Designing a Minibinder Against a GyrI-like Protein

The target is a GyrI-like domain-containing protein from Chitinibacter. Its site combines aromatic and other nonpolar side chains with several charged ones, spread over helices, strands and loops. The starting binder has 64 residues and meets it with two helices.

Target sequence: MKVTVQQLPPTRVAYLHQVGPYDDSIGRLWQQFMGQLQALQLPFLQHFGISYDNPLQTPPEQCRYATATEVGADFVASGEMQTMEMPGGLYACAEFTGLPDDCRAVWQNLLTEWLPNSDYVFDCERAGFEHYLPTDCFDQQTGAFSCRLCAPVKVRQ

Starting binder: SDFFEEMMEEIREDYREDAQEFREEMENSGLSEEEKQWLQMEMLPMIAMYRGMFDYLEFLKERQ

Structure prediction before any mutation:
């Protein structure tokens, strides 16, 4: 697994969120979200899946998740959609390509194997996220999908 | 152990079938490039659903 540490800029996003288990309901949230984006005719920009909690440490009913897309400074959210800034800073990023059941193990390797052996520690003040690009996220031939897994980090002191 | 592994394999098969249906729609559609881009974005909800199914089954398996 190749990991790069990158300084990322802050990103203004429009988002929907849920509280509850990281289960198939996340797919329904994405379906609702993509439907709202299509209705607003927003351009195809960067999409993010944001996990605020570690399900190994947070009870399932308290886990927080957001679906997000980059928006411009003049975007005005309405209805259930809100806006926020995804924090900039250092992120440890792994490029993922695989099937849906492969992704959990890559996250675990990043957080429990790569990170402890690096010069960095997890930054608990920010959330980890998955970065999706619509034009390159799915391999029609294999059914594999691609995204960048980004863990917020800071230099070990 | 047999129960969770059988469920996970069924879900893998369901994903392969859904991915195959999507591939066939993209290949045979006569869709514009904009329509194809929109259709590719519809894969994200499906991927997220399957991710959630696997993650939650692993969570349950580890608590048995």
């Amino acid at each position: 697994m190749k990991v790069t540490v990158q300084q990322l800029p802050p990103t203004r996003v429009a988002y929907l969120h849920q509280v509850g288990p990281y289960d198939d309901s996340i797919g329904r949230l994405w379906q609702q979200f993509m439907g709202q984006l299509q209705a607003l005719q927003l351009p195809f920009l960067q999409h993010f899946g944001i996990s605020y909690d570690n399900p190994l440490q947070t009870p399932p009913e308290q886990c927080r998740y957001a679906t997000a897309t980059e928006v411009g400074a003049d975007f005005v959210a309405s209805g259930e959609m809100q806006t926020m800034e995804m924090p900039g800073g250092l992120y440890a990023c792994a490029e993922f390509t695989g099937l849906p059941d492969d992704c959990r193990a890559v996250w675990q390797n990043l957080l429990t194997e790569w990170l402890p052996n690096s010069d960095y520690v997890f930054d608990c003040e920010r959330a980890g996220f998955e970065h999706y690009l619509p034009t390159d996220c799915f391999d029609q031939q294999t059914g594999a999908f691609s995204c960048r897994l980004c863990a917020p980090v800071k230099v070990r002191q | 152990s047999d129960f969770f592994e059988e469920m996970m394999e069924e879900i893998r098969e369901d994903y392969r079938e859904d991915a195959q249906e999507f591939r066939e729609e993209m290949e045979n559609s006569g869709l514009s490039e904009e329509e194809k881009q929109w259709l590719q974005m519809e894969m994200l909800p499906m991927i997220a659903m399957y991710r959630g199914m696997f993650d939650y089954l692993e969570f349950l398996k580890e608590r048995q």

All structures and binding effects here are computed, and only experiments could confirm them. Each candidate is compared with the parent, the best design so far. Edited residues belong to the binder, and the residues they touch belong to the target.

1. Y15F and E62D alter Tyr15, which packs against Pro100 and Gly143 and hydrogen-bonds to the Gly143 backbone, and Glu62, which pairs with Arg104. The predicted interaction is essentially unchanged, and the parent stays. Phe15 keeps the packing and Asp62 the salt bridge, so the tyrosine hydroxyl appears dispensable.

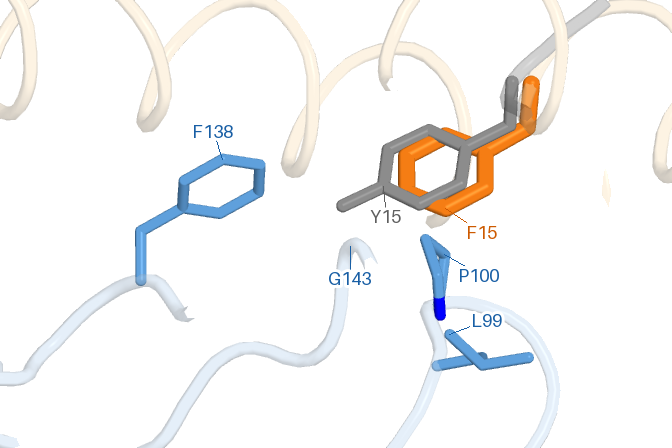
Y15F near target Pro100 and Gly143, with the old side chain gray, the new one orange and the target's residues blue. The close-ups each come from a single predicted structure, whose polar contacts are dashed; only those that persist from model to model count as bonds in the text.

2. Q20R replaces a glutamine with no steady contact, and Y56M a ring lying against Pro21 and Asp23. The candidate underperforms in silico and is dropped. Arg20 finds no lasting partner, while Met56 touches only Asp23. Losing the ring's contact with Pro21 may be the cost.

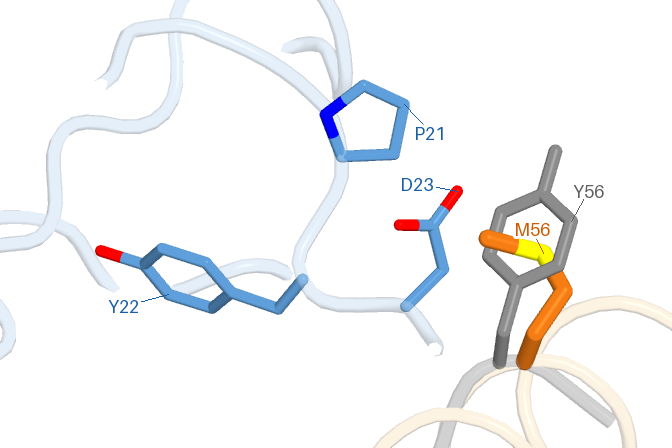
Y56M beside target Pro21, Tyr22 and Asp23.

3. R23M replaces an arginine that packs against Gln140 and Gln141 and hydrogen-bonds to their backbone; F54L replaces a ring touching Pro100 and Asp101. The result is a predicted gain, and this candidate becomes the parent. Met23 lies against Phe138 and Gln140, while Leu54 keeps only Asp101. Nonpolar contact with Phe138 may outweigh the lost hydrogen bonds, though either edit could be responsible.

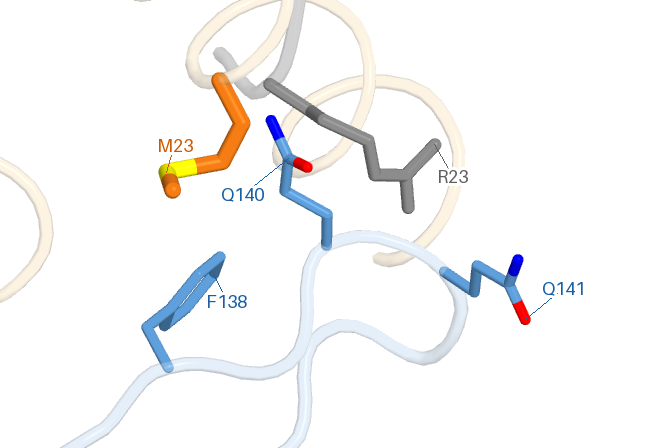
R23M beside target Phe138, Gln140 and Gln141.

4. Y15L and M23S change the ring on Pro100 and Gly143 and the methionine on Phe138 and Gln140. The modelled interaction gets much weaker, so neither is kept. Leu15 loses Gly143 and Ser23 loses Phe138, suggesting that these smaller side chains cannot reach across the target's loop.

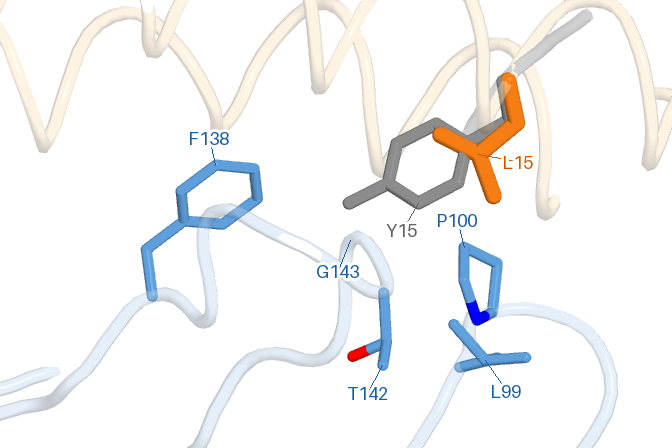
Y15L near target Pro100, Phe138 and Gly143.

5. Y56F removes the hydroxyl from the ring on Pro21 and Asp23, and E58A shortens a glutamate resting against Arg104. The candidate ranks level with the parent, which stays. Phe56 holds both contacts, while Ala58 only grazes Arg104. The ring seems sufficient at 56, and Glu58 seems to contribute little.

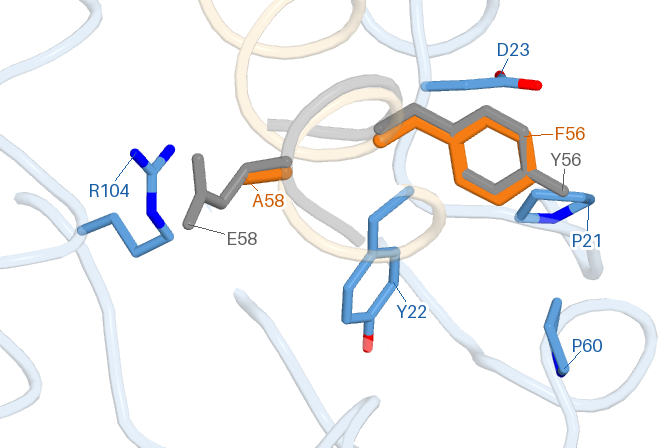
Y56F and E58A with target Pro21, Asp23 and Arg104.

6. Y15M again replaces the ring on Pro100 and Gly143, while M53R changes a methionine touching Asp24. This candidate is expected to be a weaker binder and is set aside. Arg53 gains a salt bridge to Asp24, but Met15 loses Gly143. As with leucine, the binder's Tyr50 also leaves Pro100, hinting that a ring at 15 supports this patch.

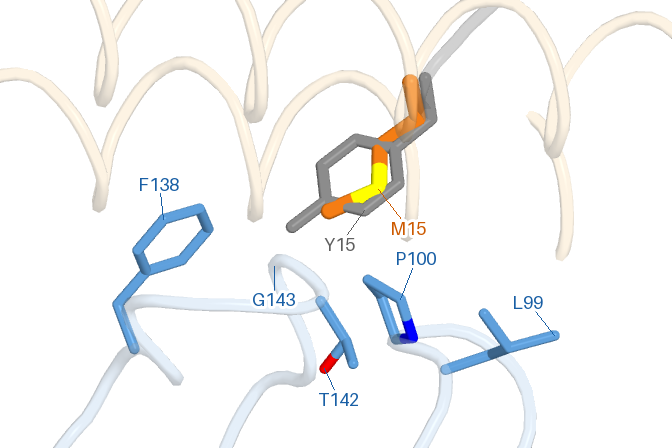
Y15M near target Pro100, Phe138 and Gly143.

7. R51I replaces an arginine that packs against Pro100 and Cys103 and pairs with Glu130; F59I replaces a ring on Pro60. The candidate ranks worse and is discarded. Ile51 keeps the packing but cannot form the salt bridge, a plausible source of the loss. Ile59 shifts to Pro55.

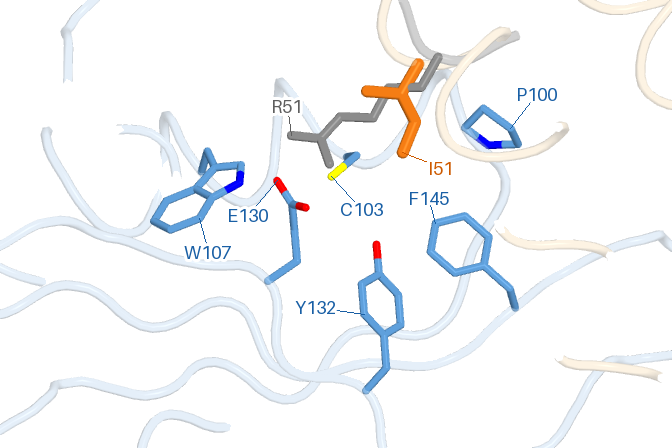
R51I among target Pro100, Cys103 and Glu130.

8. R12E reverses the charge of an arginine paired with Asp101, and M41Q puts a polar amide in place of a methionine on Phe44. A large predicted loss rules the pair out. No reliable binding pose emerges, so new contacts are unknown. Repulsion from Asp101 and poorer nonpolar packing are both possible causes.

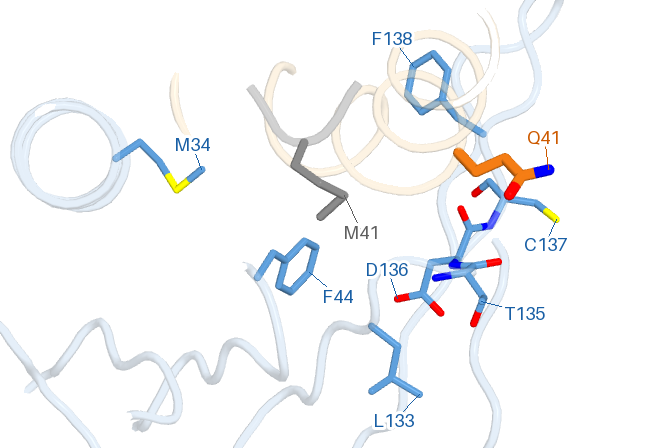
M41Q laid onto the parent's pose, near target Met34, Phe44 and Leu133.

9. M23W enlarges the residue on Phe138 and Gln140, and R51Y replaces the arginine spanning Pro100, Cys103 and Glu130. The candidate underperforms badly in silico, leaving the parent in place. Despite its bulk, Trp23 misses Phe138, and Tyr51 packs without the Glu130 salt bridge. Size apparently substitutes for neither fit nor charge.

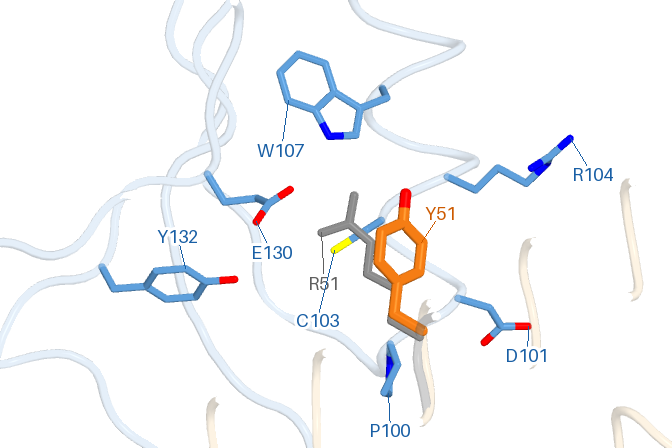
R51Y among target Pro100, Cys103 and Glu130.

10. L54R and E58T change the residues touching Asp101 and Arg104, respectively. The candidate ranks far worse and is rejected. Its pose is too uncertain for contacts to explain why. Since alanine is tolerated at 58, suspicion falls on Arg54, whose charge might clash with nearby target Arg104.

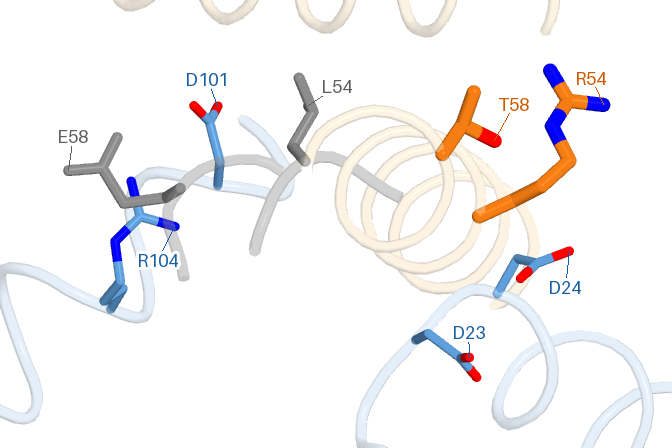
L54R and E58T laid onto the parent's pose, near target Asp101 and Arg104.

11. G52F adds a ring where glycine just brushes Tyr22, Asp23 and Asp24, and F59L replaces the ring on Pro60. Predicted binding hardly moves, and the parent stays. Phe52 packs against Tyr22, Asp23, Ile26 and Tyr65, while Leu59 makes only glancing contact. The binder's Tyr15 and Met41 lose Gly143 and Phe44, so gains and losses may cancel.

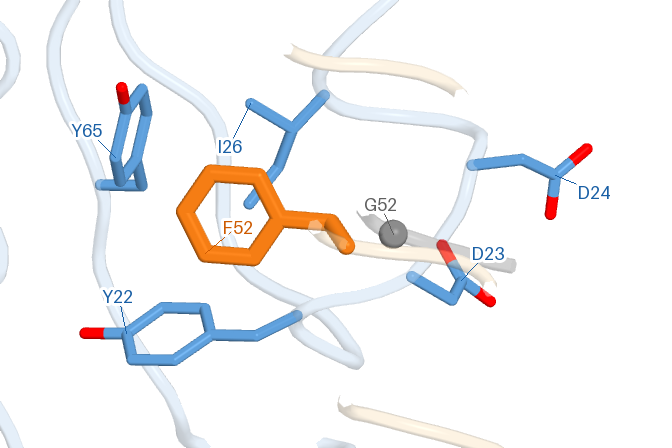
G52F among target Tyr22, Asp23, Ile26 and Tyr65.

12. I47A trims an isoleucine resting on Phe145, and G52V changes the glycine near Tyr22, Asp23 and Asp24. The modelled interaction gets far weaker, and both are discarded. No dependable pose is found. Ala47 may leave a cavity, or valine's branch, close to the backbone, may fit poorly where phenylalanine is accommodated.

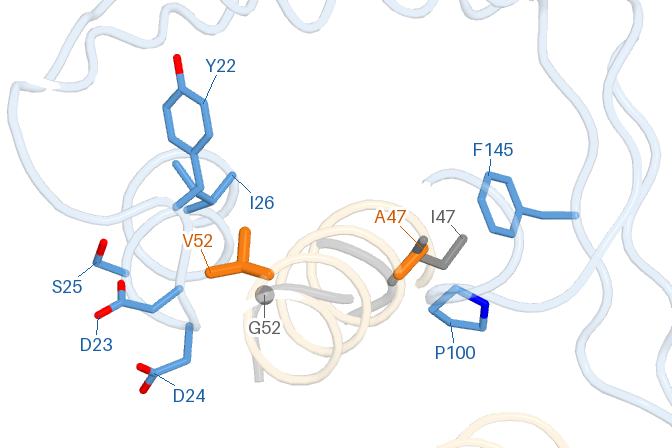
G52V and I47A laid onto the parent's pose, near target Tyr22, Asp23 and Phe145.

13. E24T changes a glutamate with no lasting contact, and M49Y a methionine skimming Asp24 and Gly27. The candidate performs like the parent in silico and is not adopted. Thr24 hydrogen-bonds to Gln140 and Tyr49 packs against Asp24, but such polar surroundings may be served equally well by water.

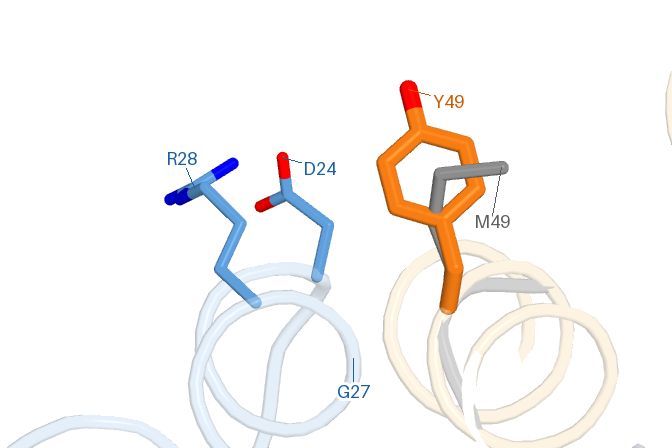
M49Y beside target Asp24, Gly27 and Arg28.

14. I47L and L54V reshape the side chains on Phe145 and Asp101, respectively. The outcome is a predicted loss, so the parent stands. Leu47 keeps Phe145 and adds Phe138, and Val54 still touches Asp101. These contacts do not explain the loss, although valine generally suits a helix less well than leucine.

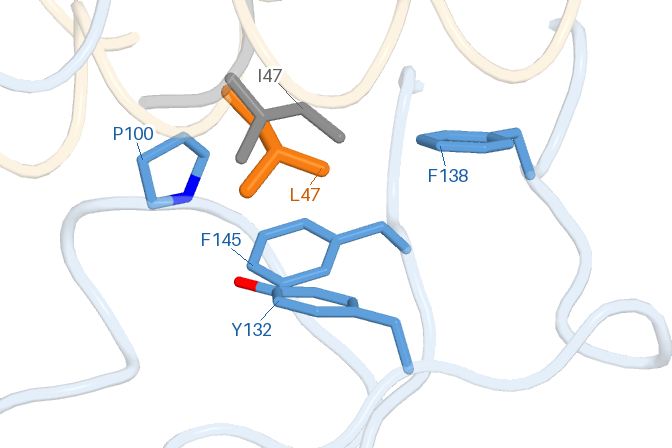
I47L beside target Phe138 and Phe145.

15. P45V replaces a proline against Trp30, Gln31 and Met34, and R51K the arginine on Pro100, Cys103 and Glu130. The ranking is about the same, and neither is carried forward. Both new residues keep these partners, including the Glu130 salt bridge. Position 51 appears to need a long, positive side chain, not necessarily arginine.

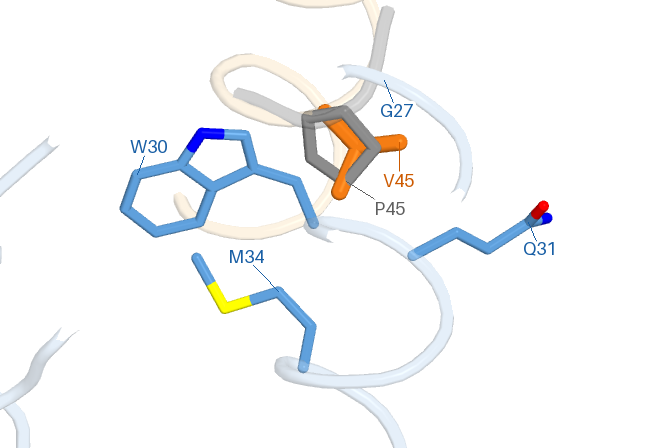
P45V against target Trp30, Gln31 and Met34.

16. R51A and D55A truncate the arginine paired with Glu130 and an aspartate paired with Arg104. The candidate is expected to be a much weaker binder and is dropped. Ala51 retains only Pro100, and Ala55 scarcely reaches Tyr22 or Arg104. Losing both salt bridges and the Cys103 packing probably accounts for the decline.

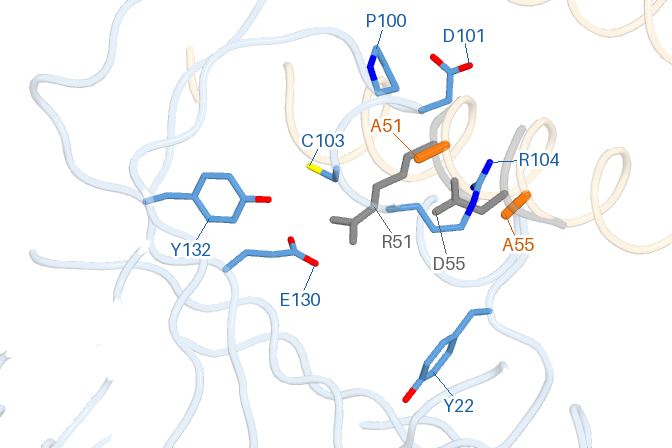
R51A and D55A near target Pro100, Arg104 and Glu130.

17. W38N replaces a tryptophan on Pro43 and Phe44, and L44I a leucine on Trp30 and Tyr132. The candidate outperforms the parent in silico and takes its place. Asn38 still touches Phe44, while Ile44 adds His47 to its contacts. The binder's Gln20 and Gln40 gain hydrogen bonds to the backbone of Gln141 and Asp136. The binder may sit more snugly, though neither edit is tested alone.

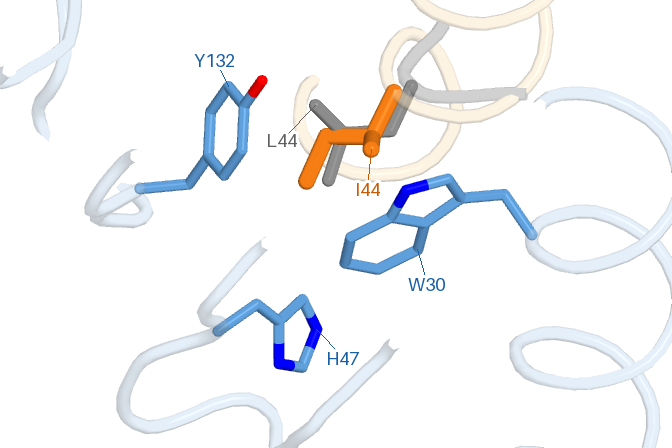
L44I among target Trp30, His47 and Tyr132.

18. P45V and Y56M change the proline on Trp30, Gln31 and Met34 and the ring on Pro21 and Asp23. The modelled interaction gets weaker, and the parent is retained. Val45 keeps its partners, but Met56 again loses Pro21, and the binder's Gln20 and Gln40 lose their hydrogen bonds. Candidates 2 and 15 make Met56 the likelier cause.

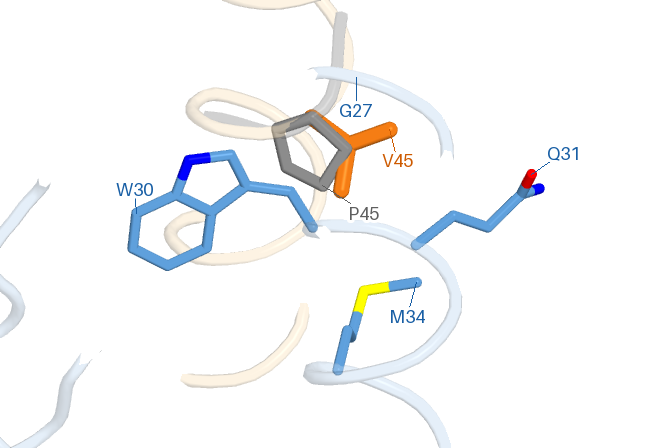
P45V beside target Gly27, Trp30, Gln31 and Met34.

The best design is candidate 17, carrying R23M, F54L, W38N and L44I. It ranks better than the starting binder, and its interface is predicted with confidence.

Final binder: SDFFEEMMEEIREDYREDAQEFMEEMENSGLSEEEKQNLQMEMIPMIAMYRGMLDYLEFLKERQ

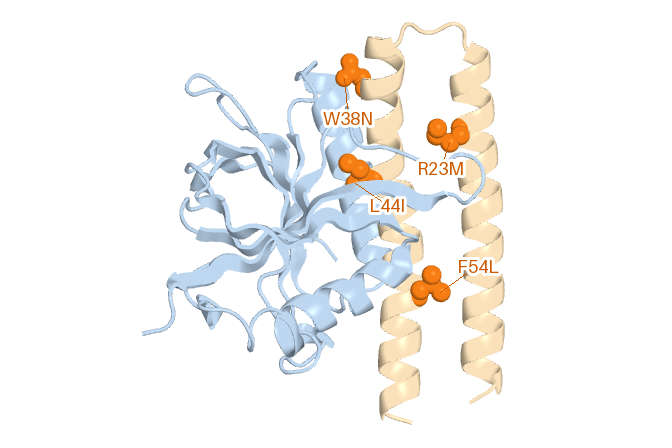
The final complex, with the target pale blue, the binder pale orange and side chains that differ from the start as orange spheres.

The predictions favor a nonpolar core, with binder Met41, Ile44, Pro45, Ile47 and Ala48 covering the target surface around Trp30, Tyr132 and Phe145. They also favor aromatic rings at binder positions 15 and 56, against target Pro100 and Pro21, methionine at 23 against Phe138, and leucine at 54. Complementary charges complete the interface: arginine or lysine at binder position 51 for target Glu130 and, on thinner evidence, binder Arg12 and Asp55 for target Asp101 and Arg104.

Because the edits come in pairs, individual effects remain inferences. Still, the predictions argue against removing the charge at 51, replacing the rings at 15 or 56 with aliphatic chains, shrinking 47, making 41 polar or placing an acid opposite Asp101. Extra contacts at binder positions 24, 49 and 52 bring no predicted gain in the combinations tried.